# Reshaping a helical minibinder on a NEAT domain

The starting design is a 69-residue minibinder that lays its first helix across a NEAT domain-containing protein from Virgibacillus, with a second helix touching one edge. Every structure and outcome here comes from computation, and none from an experiment.

Target: MTIINVDEGTYAIKIQAMKKNEDEPSAMASFLSESAIIENQAGSLSLIITLLDAKTITGFQVKNQAGEEINAFDKRLNEEANTRDEVFKIDELTTSLGSRVQYEAVYQGQKIQGDEELRLIFVEESLEKVN

Starting binder: EEEEDEERIKRLTALIIILELFLEAMEDEKDEEDGEDRDREREKIEEIKEMVKEELRRVRRRRRRRLFR

The two are predicted to dock like this:
């Protein structure tokens, strides 16, 4: 786990959703935008994650360094696109970030609900200032 | 009807991914003691996933036939 240095400003960085306990991609990757946004304003870091099926993905949390689940302090629904941006306050950006997702769907009258952990891997070399 | 097929395709695709997530969560619980019941439940979820895939193939074939008749 390595700290990624983020200077003042707004950046995009590619993410990879990985299984909690294995070095294999998580199916959650299909519900996440390819990149996340990192904002650094006077040393205050924000992480913006875009969920690509807001009706199905009912919750998302990230973990701080102590392993505590952090909820977004701002959630921005785009009903037309069926996406939701979730904004998290973070102390630092690390290459691996513990996460948790909740989801639900219905097929042929059966409700399928889940709640599971995964990891987000930030691709440091993809960090790019947006302006 | 065209909008119905497109929306159904989106829902079925998302459902396949959700079932894959569900299987992921079951894999993380493999250290639980009730392995035979877990294996049976996993098999049921896999069967549902195959049913969804088959429906998706049928909807895509129906859409294609409508567009290119």
């Amino acid at each position: 786990m390595t700290i990624i240095n983020v200077d003042e400003g707004t950046y995009a960085i590619k993410i990879q959703a990985m299984k909690k306990n294995e070095d294999e991609p998580s199916a959650m990757a299909s519900f996440l935008s390819e990149s996340a946004i990192i904002e650094n304003q006077a040393g205050s870091l924000s992480l913006i994650i875009t969920l690509l099926d807001a009706k199905t993905i009912t919750g998302f949390q990230v973990k701080n360094q102590a392993g505590e689940e952090i909820n977004a302090f701002d959630k921005r629904l785009n009903e037309e696109a069926n996406t939701r941006d979730e904004v998290f306050k973070i102390d630092e950006l690390t290459t691996s970030l513990g996460s948790r997702v909740q989801y639900e769907a219905v097929y042929q009258g059966q409700k399928i609900q889940g709640d599971e952990e995964l990891r987000l891997i930030f691709v440091e070399e993809s960090l790019e200032k947006v302006n | 009807e065209e909008e119905e097929d497109e929306e159904r395709i989106k829902r079925l695709t998302a459902l396949i991914i959700i079932l894959e997530l569900f299987l992921e969560a079951m894999e993380d619980e493999k250290d639980e003691e009730d392995g035979e019941d877990r294996d049976r439940e996993r098999e049921k979820i896999e069967e549902i996933k195959e049913m969804v895939k088959e429906e998706l193939r049928r909807v895509r074939r129906r859409r294609r036939r409508r567009l290119f008749r």

The binder's A14, I17, I18 and L21 gather around target F31, with I18 and L21 also reaching target Y103. At one end, binder E24 and E27 meet the target's K19 and S26. Along the edge, binder L15, V52 and E55 touch target Y107.

Each mutant is compared with the incumbent, the best design so far. Swaps are always in the binder, and target residues are labelled as such.

## The face over target F31

The first mutant combines A14E and E24R. A14 rests on target F31, while E24 lies against target K19 and hydrogen-bonds to target S26 and the A27 backbone. It ranks far lower. The pose shifts, E14 finds no stable partner, and R24 only grazes target A27. A charge beside an aromatic ring and the lost hydrogen bonds could both contribute.

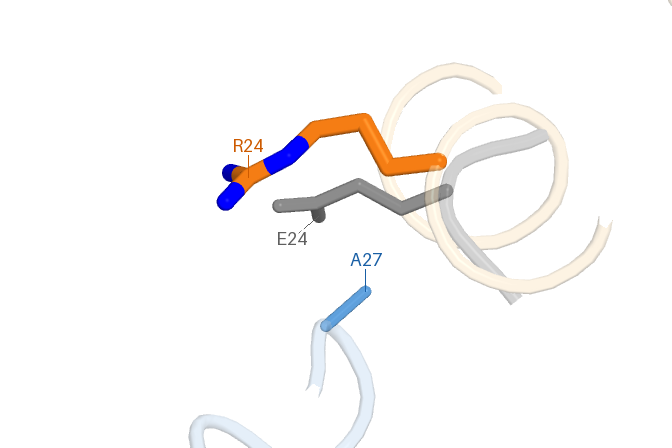
E24R near target A27, with the old binder overlaid on the new pose; old side chains are gray, new ones orange and target residues blue. Dashes in these pictures mark polar contacts in a single prediction; the description keeps to bonds found in a majority of the models.

Next come I18F and E55D. I18 sits against target F31, T56 and Y103, and E55 hydrogen-bonds to target Y107. The predicted effect is negative. D55 keeps that bond, while F18 leaves target F31 and spreads toward target A105 and I112. The ring may be too bulky here, despite touching more of the surface.

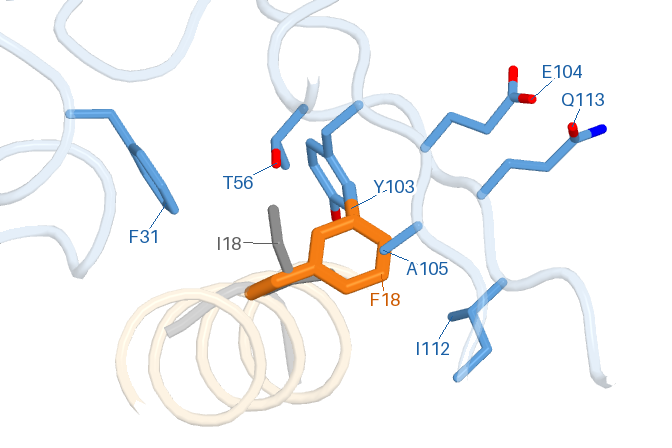
I18F among target F31, T56, Y103, A105 and I112.

I17H and E55F replace an isoleucine covering target A27, S30 and F31, and the glutamate bonded to target Y107. This mutant ranks much lower. H17 loses target A27, and F55 makes no lasting contact. The pair plausibly sacrifices both a nonpolar fit and a hydrogen bond.

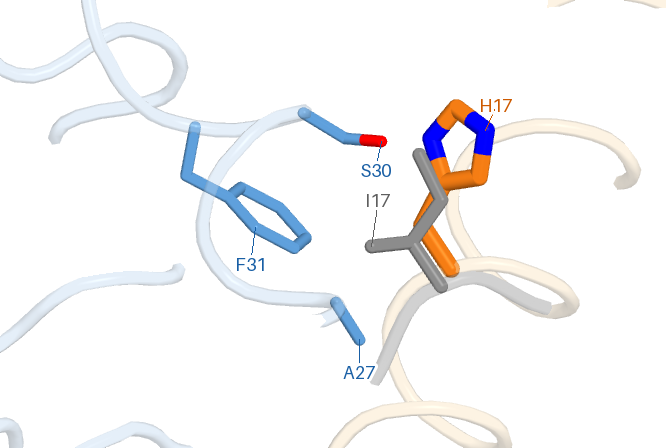
I17H beside target A27, S30 and F31.

A14Y enlarges the alanine on target F31, and E27N alters the glutamate that forms a salt bridge with target K19. The predicted effect is strongly negative, with no reliable binding pose. Crowding at 14 is one possible cause, and the missing charge at 27 is another.

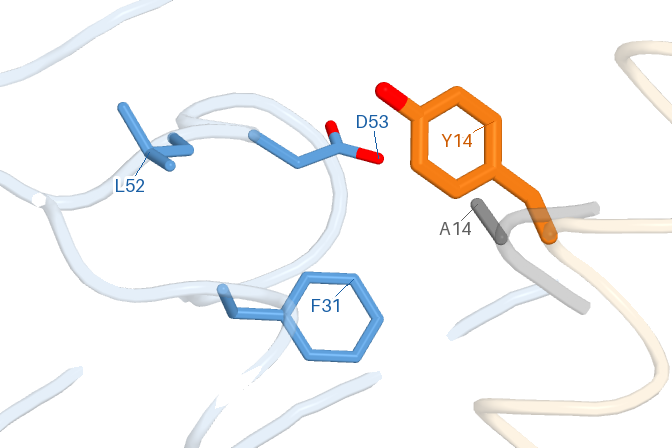
A14Y near target F31, L52 and D53.

## The edge at target Y107

L15A and E55D shorten side chains that meet target Y107, through packing and a hydrogen bond respectively. The ranking is essentially unchanged. A15 loses steady contact, but D55 both bonds to the tyrosine and packs against it. The leucine looks dispensable, and the tolerance of E55D here casts suspicion on I18F in the earlier pair.

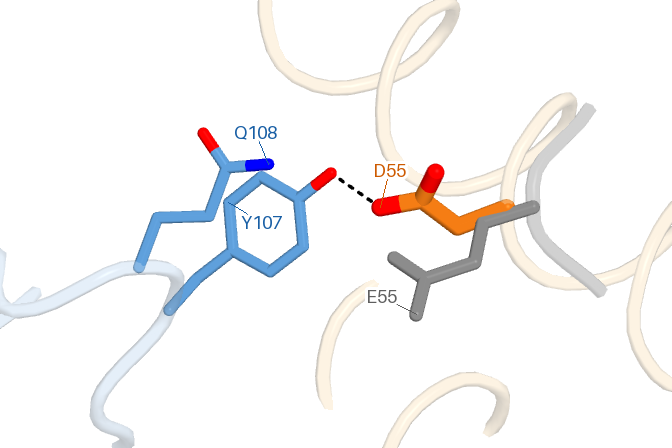
E55D beside target Y107 and Q108.

E20V changes a glutamate that skims target A27, and E55Y again replaces the hydrogen-bond partner of target Y107. Together they rank far lower, and no convincing pose emerges. An aromatic ring may be a poor substitute for the acid at 55, though E20V could share the blame.

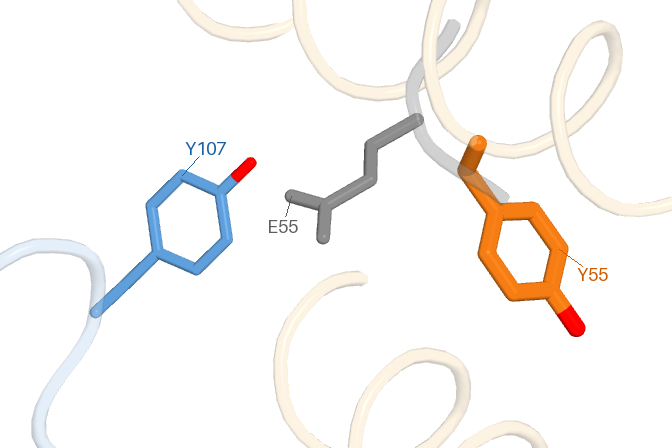
E55Y next to target Y107.

## Around target S26 and E116

F22Y and A25N sit further along the first helix. F22 lies on target I112 and Q113 and makes a backbone hydrogen bond with target Y103, while A25 touches target E116. The predicted effect is neutral. Both new residues keep those contacts, which may offset E24 losing its bond to target S26 and E27 its salt bridge.

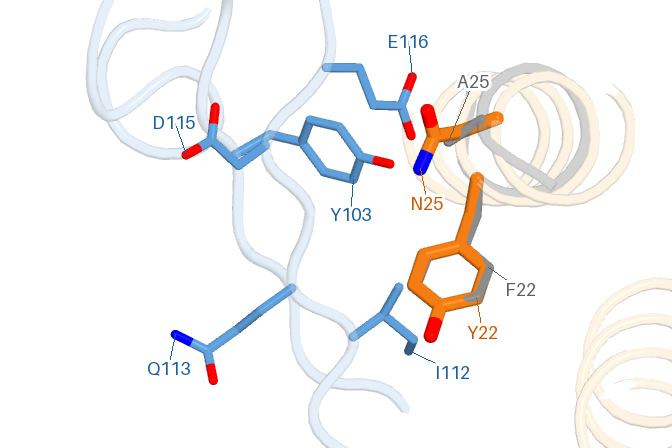
F22Y and A25N near target Y103, I112, Q113 and E116.

Another mutant pairs E24W, at the glutamate bonded to target S26 and A27, with V52Y, at the valine against target Y107. It falls far below the incumbent and has no dependable pose. Either large ring could be hard to accommodate.

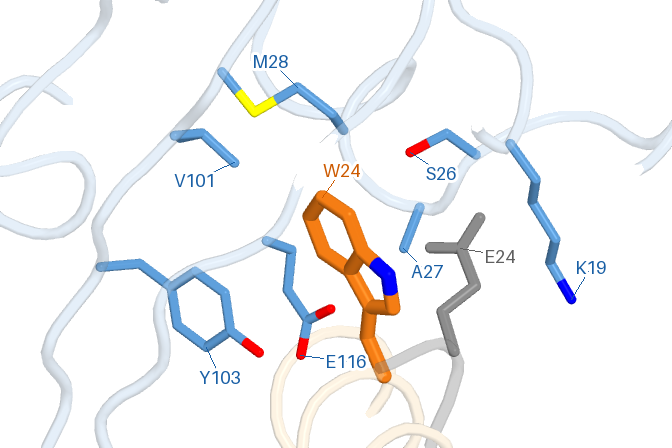
E24W near target K19, S26, A27 and E116.

F22L trims the ring on target I112 and Q113, while E24K reverses the charge beside target K19 and E116. The pair ranks about level with the incumbent. L22 makes only glancing contact, K24 has no steady partner, and the E27 salt bridge disappears, although I48 now reaches target Q110. The contacts do not explain the tie, but it shows that E24 is not indispensable in the model.

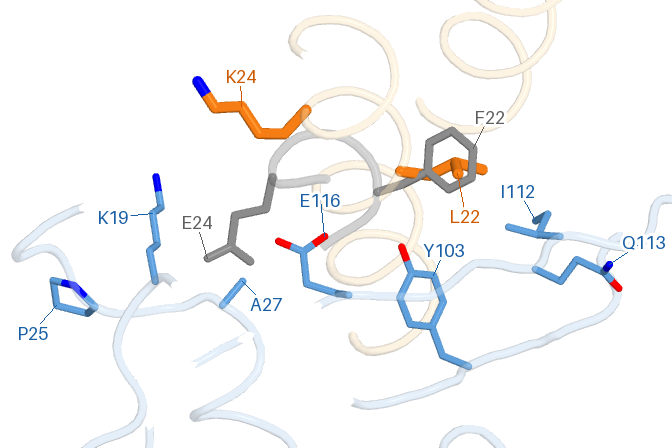
E24K and F22L near target K19, A27, Y103, I112 and E116.

L12W, at a leucine just brushing target Y107, comes with a second try of E24W at the bonds to target S26 and A27. The predicted effect is heavily negative, and the pose is uncertain. Tryptophan at 24 is the common suspect, though it is never tested alone.

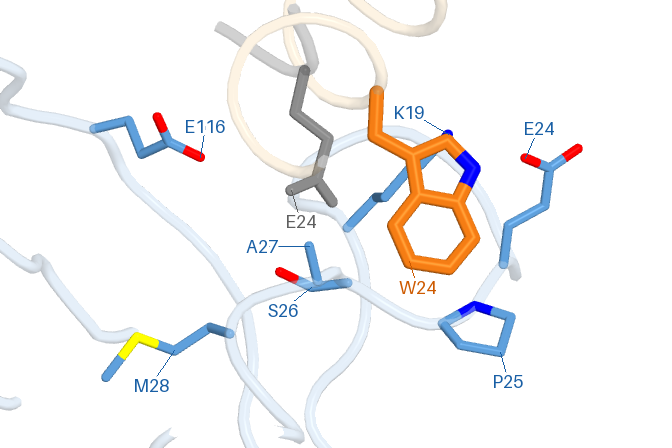
E24W near target K19, S26, A27 and E116, with the mutant overlaid on the earlier pose.

## The middle, at target Y103

I18S and V52A shrink the isoleucine on target F31, T56 and Y103 and the valine on target Y107. This mutant ranks higher and becomes the incumbent, so both swaps carry forward. S18 still touches target Y103, and A52 still touches target Y107. Binder R11 gains a salt bridge to target D53 and a hydrogen bond to target T56, while L21 adds a backbone hydrogen bond with target Y103. Smaller side chains may let the helices settle better, but neither swap can take sole credit.

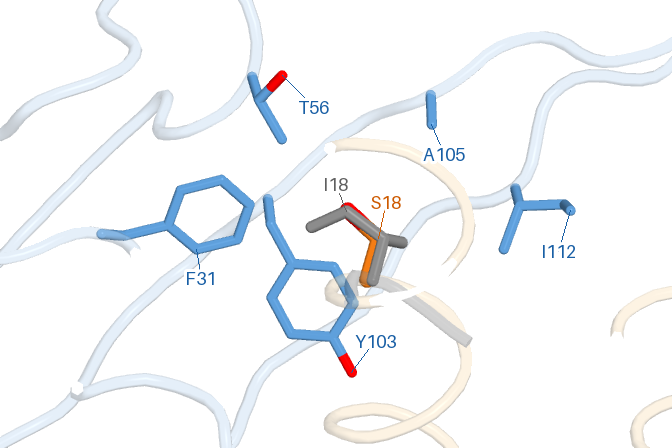
I18S among target F31, T56, Y103, A105 and I112.

On this new background come L21M and F22W. L21 nestles among target A27, M28, F31 and Y103, and F22 covers target I112 and Q113. The mutant ranks far lower, without a trustworthy pose. Methionine may fill the site less well than branched leucine, or tryptophan may exceed the room at 22.

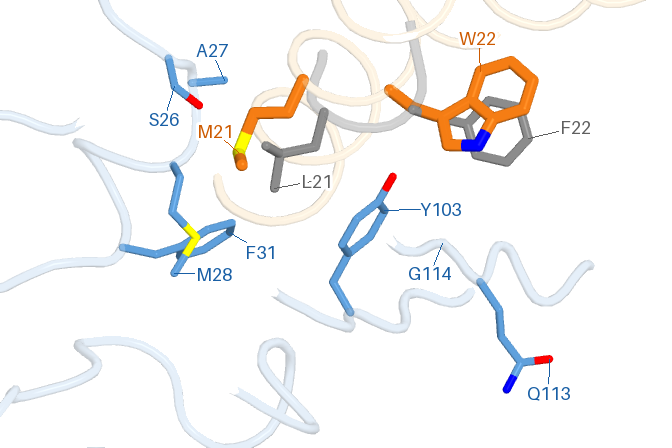
L21M and F22W near target M28, F31, Y103 and Q113, overlaid on the earlier pose.

I17P replaces the contact with target A27, S30 and F31, and E24Q neutralizes the acid bonded to target S26. The predicted effect is sharply negative, and the binder cannot be placed with confidence. Proline inside a helix is the likelier culprit, since it lacks the backbone hydrogen that helical bonding needs.

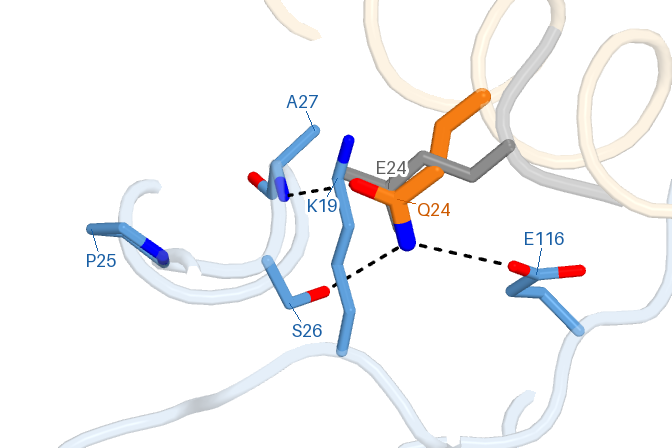
E24Q near target K19, S26, A27 and E116.

L21H and E24N change the leucine against target M28, F31 and Y103, along with the glutamate at target S26. The ranking drops a long way, with no settled pose. A polar ring probably suits that greasy site poorly, and asparagine may fall short of the glutamate's partners.

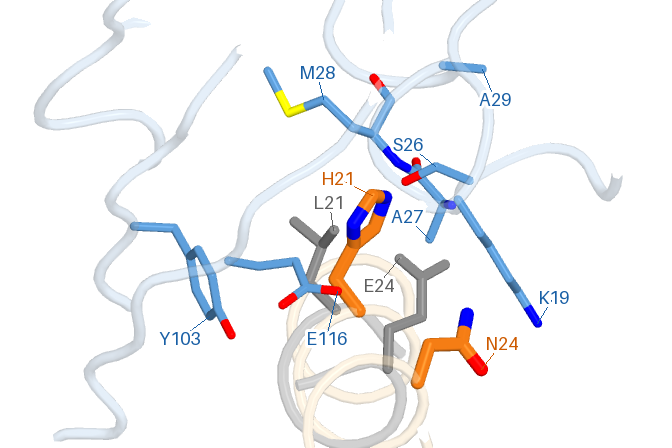
L21H and E24N near target S26, A27, M28 and Y103, overlaid on the earlier pose.

## Between target Y103 and Y107

L12I reshapes a leucine now resting on target Y107, and S18N enlarges the serine on target Y103. These modest swaps rank much lower and give no credible pose. Position 18 may have little spare room, and isoleucine is also less comfortable in a helix than leucine.

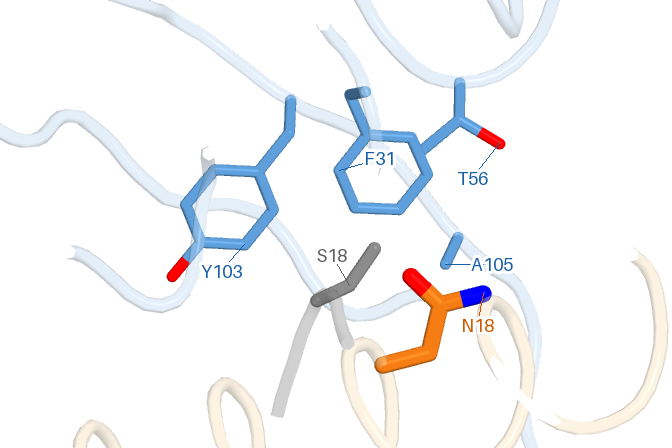
S18N among target F31, T56, Y103 and A105.

K10E flips the charge of a lysine with no regular target partner, while L15A trims the leucine on target Y107. The predicted effect is positive, and both swaps join the incumbent. E10 hydrogen-bonds to target N82, A15 lightly brushes target A105, V106, Y107 and I112, and E20 settles onto target A27. The recently gained bonds from R11 to target T56 and from L21 to target Y103 are lost. Because L15A was part of a neutral pair earlier, the new bond at 10 is a tempting explanation, but that comparison used a different background.

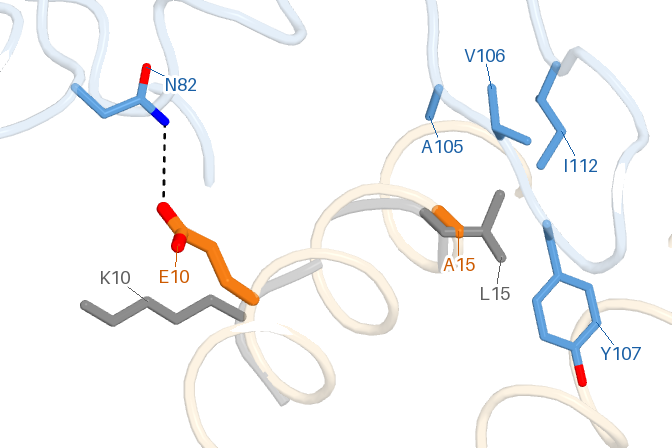
L15A and K10E near target N82, A105, V106, Y107 and I112.

S18M and A52H enlarge the small residues on target Y103 and Y107. The mutant ranks far beneath the incumbent, with no well-defined pose. This fits the inference that space is limited at one or both positions.

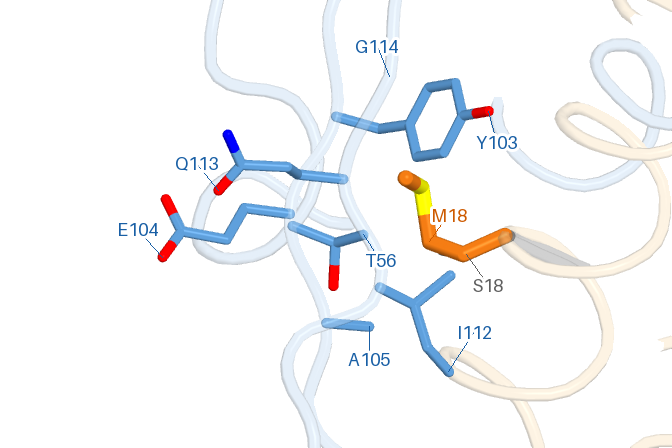
S18M near target T56, Y103, A105 and I112, overlaid on the earlier pose.

L19E replaces the leucine on target I112, and L21M revisits the one among target A27, M28, F31 and Y103. The predicted effect is large and negative, again without a reliable pose. An acid against isoleucine is probably costly, and L21M has now appeared in two such losses.

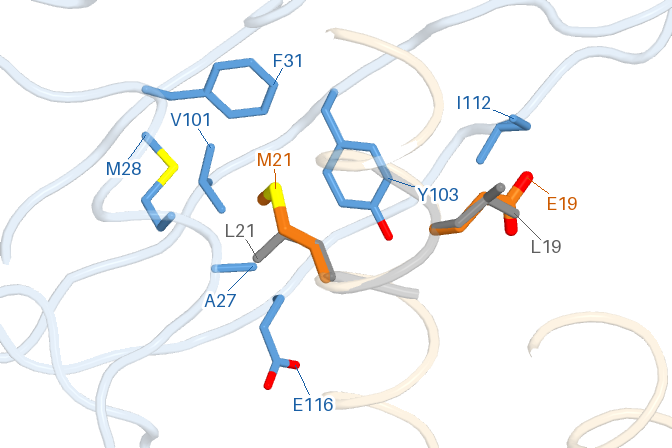
L21M and L19E near target M28, F31, Y103 and I112, overlaid on the earlier pose.

## What this target wants

The best design overall carries K10E, L15A, I18S and V52A. It ranks higher than the start, and its interface is predicted with confidence.

Final binder: EEEEDEERIERLTAAIISLELFLEAMEDEKDEEDGEDRDREREKIEEIKEMAKEELRRVRRRRRRRLFR

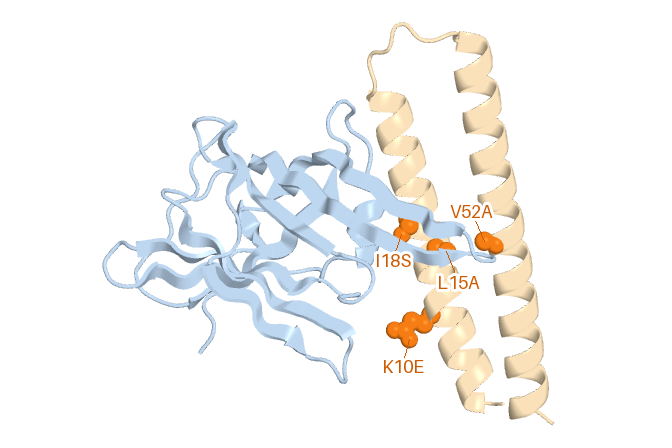
The final complex, with the target pale blue, the binder pale orange and the changed side chains as orange spheres.

The predictions favor a helix with a branched, nonpolar center: I17 and L21 over the target's A27 and F31, and L19 on target I112. Around it they favor small side chains, with alanine at 14, 15 and 52 and serine at 18 against target Y103. Position 22 appears to accept phenylalanine, tyrosine or leucine.

At the rim, the favored design uses acids: E10 for target N82, E24 for target S26 and A27, E27 for target K19, and E55 for target Y107. These have some latitude, since aspartate at 55 and lysine at 24 each appear in a neutral pair.

The predictions argue against bulk at 14, 18 and 52, aromatic rings at 24 and 55, replacements for L21, and proline or charge in the nonpolar face. Because all swaps came in pairs, each single-position preference remains an inference.